Biochemist: The target is an oxidoreductase FAD/NAD(P)-binding protein from Leptospirillum, possibly one domain of it: MSEIIPFEENVRLFKFDTGGVDFPFHQGQFISLAGSDGKSSYFAIASPPSLKGSFEILVKRGNSTTDYLFSRSVGDRISISGPQGKGFALDPYVGKNLLFVGVGTAIAPLRSTLLTALERRNDFNRISFLFGTLTPNHIWFGDEMDEWHQKGAEVHITVTYPDETWDRHSGFVQDILRQSKDPLHETVVYLCGMKEMVEETTKVLKERSIPEEMILLNF

The starting design is a 65-residue minibinder: QLIKPEDLREFIKALRYYSSFDMSEEQEEELLRIVEKRFREQGELTAEEIEEIAIDFFDKHDLPI

Predicted starting complex, target first:
């Protein structure tokens, strides 16, 4: 564990140094990690595969495994297994418009894929990223999103519970997609979130004429 | 941010939506009862306080992320 970046009290980005050992993965893949009690959890890799000698995971507290991670310090050694999952393919979709849609900690595998796509920005036409979260205080990677925009991504954030400081979108990601007039022809969608989110968003995308084979999941 | 008592159920549903917490309808109702009890004791609840209650609830029930 080489770096810990807190986003809020219960959400941190953890960076692991591989110690010069190759750890090949594809964007959108997961690792598995066991806590001190032997219970394990899956974490999507938040960093692009091009990050040399390291990778990042986004961790939200909610069980014994995440409590174990939050108790660790820089320099601690952590045992992991993987990578797992099919990831998010980019090569078949050269020349397409890319739409990333995610909620909560699902931003992690989508960030991995977005950053990989931005390294090859000229391979893709329009790149759009739609992120949904609970409140304005749950916007992780907020400082980084200006860099994504400068590299050619359109970034949209929606919150369900805005506060007095919020002047952007409100509601669920599927509501934003239903109201949008942006054309979706020649678009591949990278979709990640909990089951209900995936189901509701897929329904809207199909209503907007996106073929099911162009709606990609990383599991 | 203060959450009104009439909004507590919808806030818990949104909290579930944005987390990896996979809880049954029965667990959601139990969490709602805990949150409503805390509201009655304090007279008001913030979004942050409800999140902390939910984290404690999931830790007690050993739910996955």
């Amino acid at each position: 564990m080489s770096e810990i970046i807190p986003f809020e009290e219960n959400v941190r980005l953890f960076k692991f140094d591989t110690g010069g050992v190759d750890f090949p993965f594809h964007q959108g893949q997961f690792i598995s990690l066991a806590g001190s009690d032997g219970k394990s959890s899956y974490f999507a890799i938040a960093s692009p595969p091009s990050l040399k000698g390291s990778f990042e995971i986004l961790v939200k507290r909610g069980n014994s495994t995440t409590d174990y991670l939050f108790s660790r310090s820089v320099g601690d050694r952590i045992s992991i297994s993987g990578p797992q999952g099919k990831g998010f393919a980019l090569d078949p979709y050269v020349g397409k418009n890319l739409l990333f849609v995610g909620v909560g900690t699902a931003i992690a595998p989508l960030r991995s894929t977005l950053l990989t796509a931005l390294e090859r920005r000229n391979d893709f036409n329009r790149i759009s990223f739609l992120f949904g979260t609970l409140t304005p205080n749950h916007i992780w990677f907020g400082d980084e999103m200006d860099e994504w925009h400068q590299k050619g991504a359109e970034v949209h954030i929606t919150v369900t519970y805005p506060d007095e400081t919020w002047d952007r979108h409100s509601g669920f990601v599927q509501d934003i997609l239903r109201q949008s007039k942006d054309p979706l022809h020649e678009t591949v969608v990278y979709l990640c979130g909990m089951k209900e989110m995936v189901e509701e968003t897929t329904k809207v995308l199909k209503e907007r004429s996106i073929p099911e084979e162009m709606i990609l999941l990383n599991f | 941010q203060l959450i009104k008592p009439e909004d507590l159920r919808e806030f818990i549903k949104a909290l579930r939506y944005y987390s990896s917490f996979d809880m049954s309808e029965e667990q959601e109702e139990e969490l709602l009862r805990i949150v409503e009890k805390r509201f009655r004791e304090q007279g008001e609840l913030t979004a942050e306080e409800i999140e902390e209650i939910a984290i404690d609830f999931f830790d007690k029930h050993d739910l996955p992320i």

Where do they meet?

Structural biologist: All structures and effects on binding here are computed, not measured. On the binder's first helix, F11, A14, L15, Y17 and Y18 face a largely hydrophobic target patch that includes L134, Y161 and F172, while R16 pairs with target E196. The binder's acidic third helix and tail run along a more polar stretch, including target E9, N10, H138, K39 and residues 61 to 67.

Biochemist: What does Y18->L do in the binder's first helix?

Structural biologist: It is expected to reduce affinity. The tyrosine nestles among target V103, G132, T133, L134, T160 and F172, and hydrogen-bonds to T160. With leucine, the binder cannot be placed reliably. A shorter side chain with no hydroxyl probably leaves this pocket underfilled and the polar partner unmet.

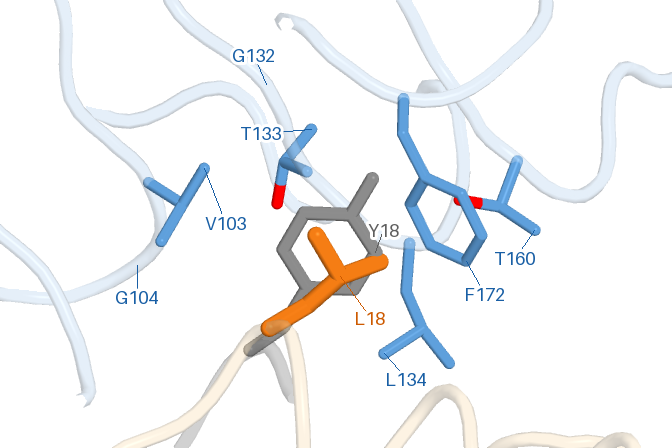
Y18->L near target V103, L134, T160 and F172, with the old side chain gray, the new one orange and target residues blue. Dashes in these pictures mark polar contacts in a single prediction; the text goes by what most predictions agree on, which may be fewer bonds.

Biochemist: And its neighbor, with Y17->H?

Structural biologist: This mutant is expected to be a weaker binder. Binder Y17 rests against target F172, E196 and M197 and hydrogen-bonds to Q174. The mutant's position is uncertain, so I can only infer that a smaller, more polar ring covers that surface poorly.

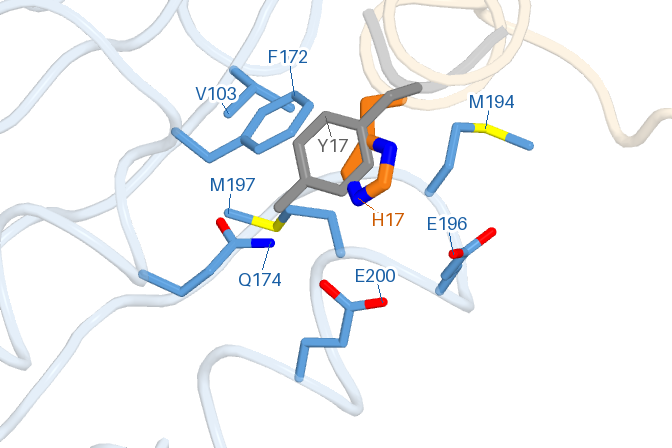
Y17->H beside target F172, Q174, E196 and M197.

Biochemist: What about F21->M, in the loop after that helix?

Structural biologist: It is predicted to be tolerated, with no gain. The phenylalanine has no consistent partner, and methionine only grazes target G62. Binder Y18 loses its packing against target T160, and binder E48 no longer sits near target E9, with little net effect.

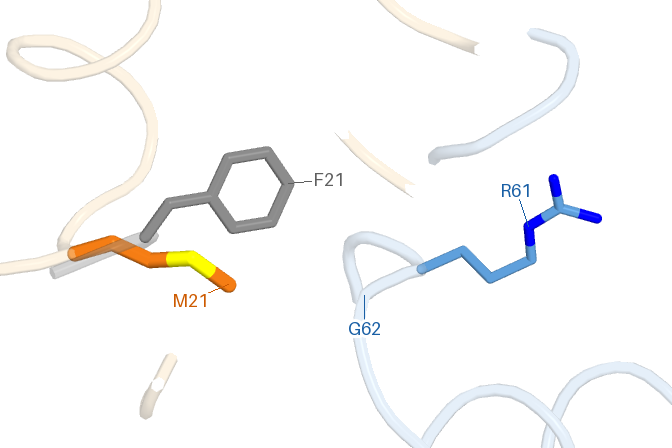
F21->M with target R61 and G62.

Biochemist: How does Q1->H + F11->V + L15->F fare?

Structural biologist: The combination is expected to hurt. Binder Q1, at the N-terminus, hydrogen-bonds to the backbone of target P162. Binder F11 lies against target L134 and Y161, and binder L15 also meets L134. No dependable arrangement emerges for the mutant. Losing the aromatic ring at 11 or adding bulk at 15 could spoil the fit, but the edits' effects cannot be separated.

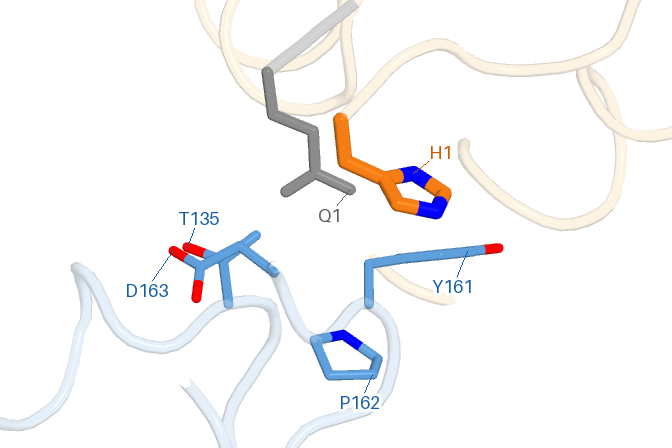
Q1->H near target T135, Y161, P162 and D163.

Biochemist: And D62->T, in the binder's tail?

Structural biologist: Predicted affinity is about unchanged. Aspartate forms a salt bridge with target K39, whereas threonine finds no lasting partner. Elsewhere, binder Y17 and I55 gain contact with target V103 and R61 respectively, while binder Q1 and I65 lose contacts. The bridge seems dispensable here, or its loss is offset.

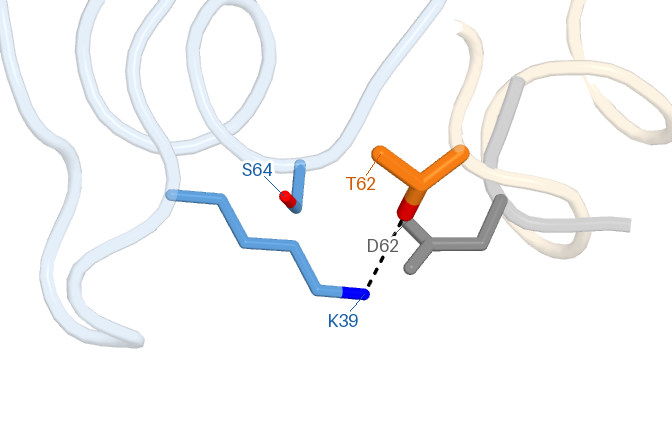
D62->T beside target K39 and S64.

Biochemist: What happens with I3->M, in the N-terminal loop?

Structural biologist: It is expected to be neutral. Isoleucine just brushes target Y161, and methionine makes no sustained contact. Some other contacts lapse, including the hydrogen bond from binder Q1 to target P162, without evident cost.

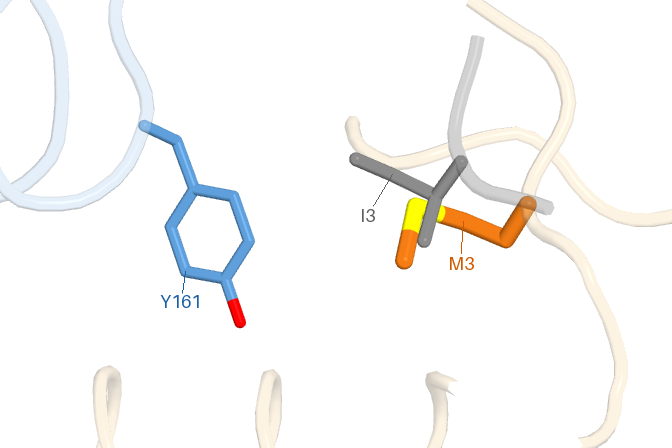
I3->M with target Y161.

Biochemist: Then E48->M, on the third helix?

Structural biologist: That is predicted to be tolerated, though no better. Binder E48 sits near target E9, another negative charge. Methionine removes that pairing but engages nothing, and binder I65 loses contact with target N63. Perhaps water already screens the repulsion.

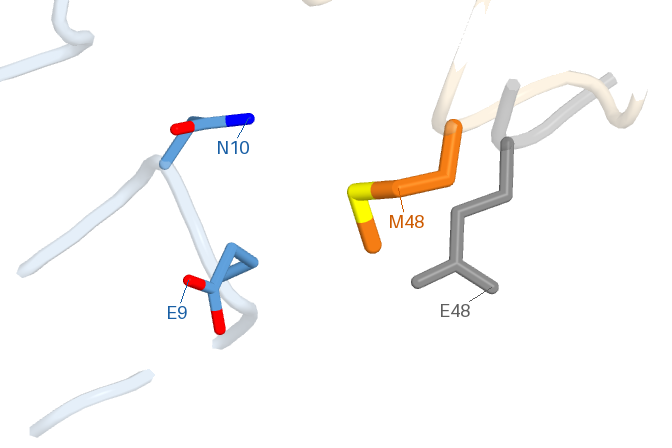
E48->M near target E9 and N10.

Biochemist: What does Y17->F do?

Structural biologist: It is predicted to be damaging. Phenylalanine retains the ring that meets target F172 and M197, but lacks the hydroxyl for a hydrogen bond to target Q174, and the complex is no longer modelled with confidence. Together with the histidine mutant, this suggests the site needs both the ring and a polar group at tyrosine's reach.

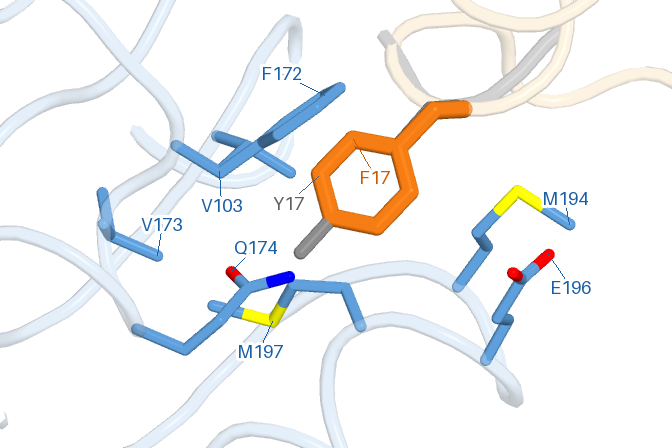
Y17->F among target F172, Q174, E196 and M197.

Biochemist: How about E48->N?

Structural biologist: It is expected neither to help nor to hurt. Like methionine, asparagine takes away the charge near target E9 and forms no stable contact. Position 48 appears fairly indifferent to side-chain chemistry.

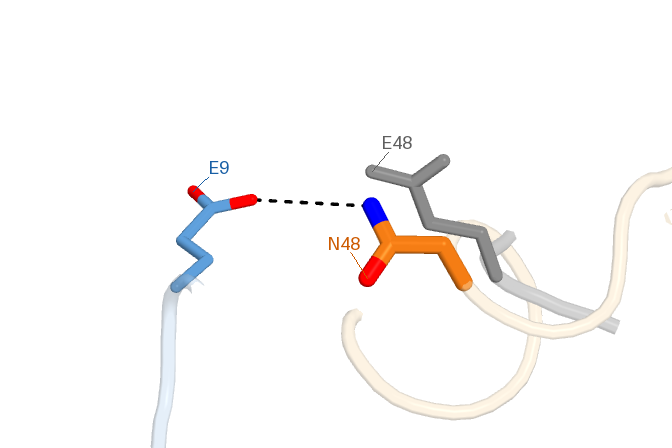
E48->N beside target E9.

Biochemist: And D7->N, early in the first helix?

Structural biologist: Expected affinity stays about the same. Aspartate only skims target Y161, and asparagine has no regular partner, so this charge probably matters little. Binder E48 also loses its proximity to target E9.

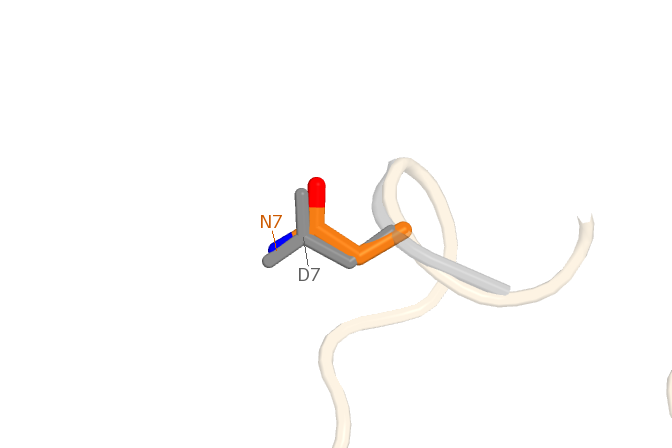
D7->N, with no target residue close enough to draw.

Biochemist: What of I3->L?

Structural biologist: The swap is predicted to be tolerated, without benefit. The faint contact with target Y161 disappears, as does the closeness of binder E48 to target E9. Both edits at position 3 suggest it is peripheral. The starting design remains the running best.

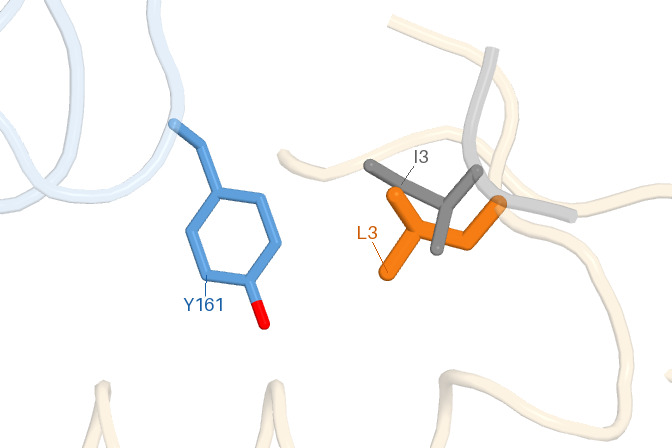
I3->L near target Y161.

Biochemist: How does A14->P + E51->L + D62->S come out?

Structural biologist: It is expected to reduce affinity. Binder A14 sits against target Y161; binder E51, on the third helix, hydrogen-bonds to target H138; and binder D62 pairs with target K39. The mutant has no trustworthy placement. Proline lacks the amide hydrogen a helix relies on, and leucine's side chain cannot hydrogen-bond, so either could contribute. Threonine's tolerance at 62 makes serine a less likely cause, without clearing it.

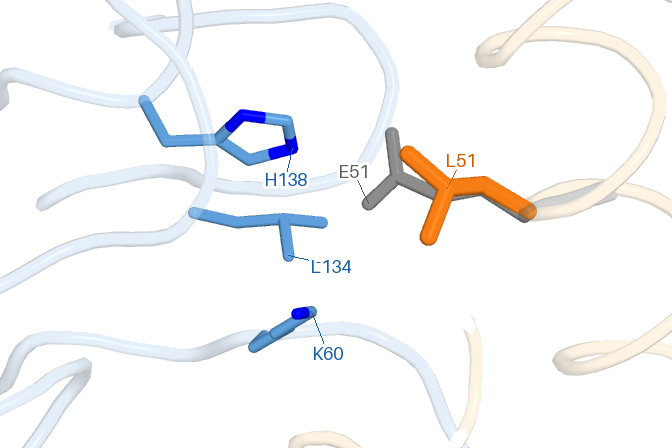
E51->L, with the mutant laid onto the earlier design's pose, near target K60, L134 and H138.

Biochemist: And I65->N, at the binder's C-terminus?

Structural biologist: This is expected to enhance affinity greatly, and the mutant becomes the running best. Isoleucine leans on target G62, N63 and T66, while asparagine instead hydrogen-bonds to target S41, on a strand. An amide plausibly suits these polar surroundings better than a hydrocarbon does.

The changes spread beyond the tail. Binder Y17 gains contact with target V103, binder S20 hydrogen-bonds to target T105, and binder F21 meets target R61. Binder E51 is also no longer close to the like charge of target E8. The whole binder may be seating more snugly.

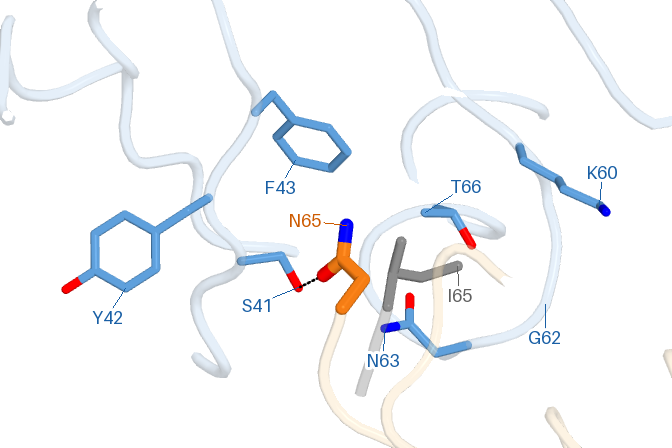
I65->N with target S41, Y42, G62, N63 and T66.

Biochemist: With N65 carried forward, what does D59->L do on the third helix?

Structural biologist: It is predicted to be advantageous, and is kept. In the running best, binder D59 forms a salt bridge with target R61, touches G62 and hydrogen-bonds to the backbone of N63, but lies near the negative target D67. Leucine gives up the bridge and the N63 hydrogen bond, preserves a backbone-to-backbone hydrogen bond with target G62, and fits against G62, N63 and D67. Uncharged bulk may work well between opposite target charges, where any charge attracts one and repels the other.

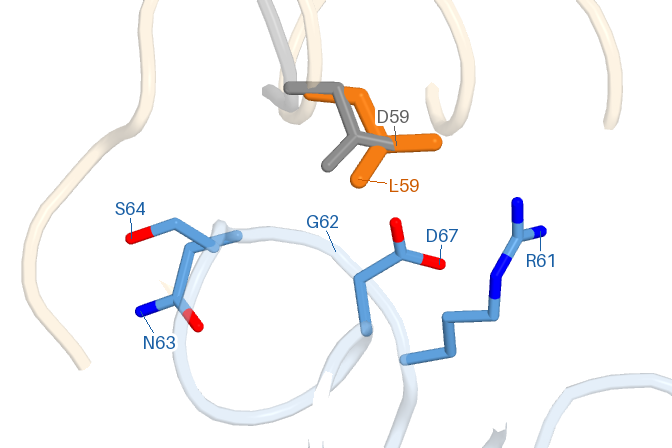
D59->L beside target R61, G62, N63 and D67.

Biochemist: On that running best, what about L15->K + S20->D + L59->K?

Structural biologist: This mutant is expected to be a far weaker binder, so its edits are dropped. Binder K15 still touches target L134, but brings a positive charge near target K60. Binder D20, in the loop, keeps serine's hydrogen bond to target T105 and adds packing there. Binder K59 trades leucine's contacts for a salt bridge with target D67 and an unfavorable approach to target R61.

Binder F21 also loses target K60 and T66, and binder A14 shifts from target Y161 to T160, although binder Q1 and D7 gain contacts. Repulsion from the two lysines is a reasonable explanation, but no edit is isolated.

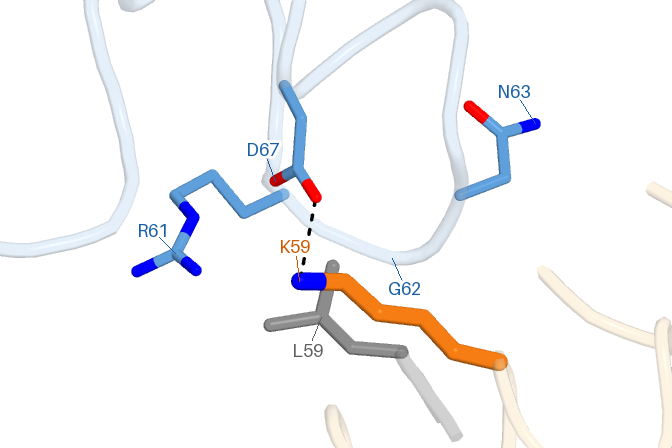
L59->K beside target R61, G62, N63 and D67.

Biochemist: And E10->A + L15->I + F39->H, on the same running best?

Structural biologist: Together they are expected to help, and all are kept. Binder position 10, on the first helix, only grazes target Y161 before and after. Isoleucine at 15 touches target L134 more lightly than leucine does. Position 39, on the binder's second helix, has no persistent target contact with either side chain, and binder F21 loses contact with target K60. These contacts do not explain the gain, and no single edit can take the credit.

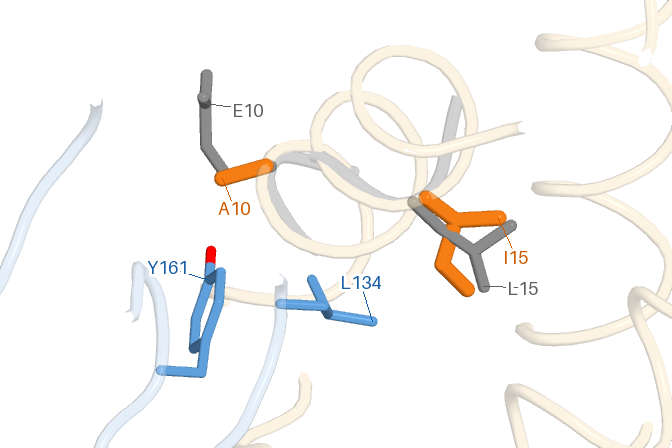
L15->I + E10->A with target L134 and Y161.

Biochemist: Which design is best overall?

Structural biologist: The one carrying E10->A + L15->I + F39->H + D59->L + I65->N. Its interface is confidently modelled, and it is expected to be a much stronger binder than the start: QLIKPEDLRAFIKAIRYYSSFDMSEEQEEELLRIVEKRHREQGELTAEEIEEIAIDFFLKHDLPN

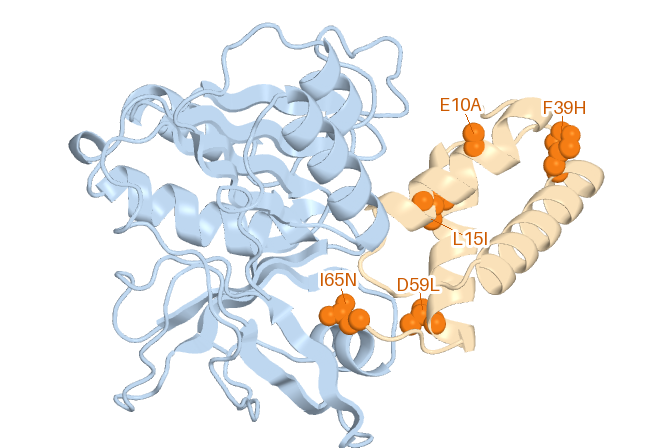
The whole final complex, with the target pale blue, the binder pale orange and side chains that differ from the start as orange spheres.

Biochemist: So what does this target want from a binder?

Structural biologist: The predictions favor tyrosines at binder positions 17 and 18, with rings against the target's V103 and F172 region and hydrogen bonds to target Q174 and T160. Around them, binder F11 and A14 cover target Y161, binder R16 pairs with target E196, binder S20 bonds to target T105, and binder E51 bonds to target H138, though none of these is tested alone.

Along the target loop from R61 to N63, where binder F21 also settles, they favor a neutral, hydrophobic leucine at 59. At 65 they favor a polar asparagine, which in the final design touches target S41 and hydrogen-bonds to the backbone of target Y42. Binder positions 3, 7, 48 and 62 look permissive, at least in the starting design.

They argue against replacing either tyrosine, even with phenylalanine at 17. More tentatively, since these edits come in groups, they disfavor shrinking binder F11, putting proline in the first helix, and placing positive charges at 15 and 59, next to target K60 and R61.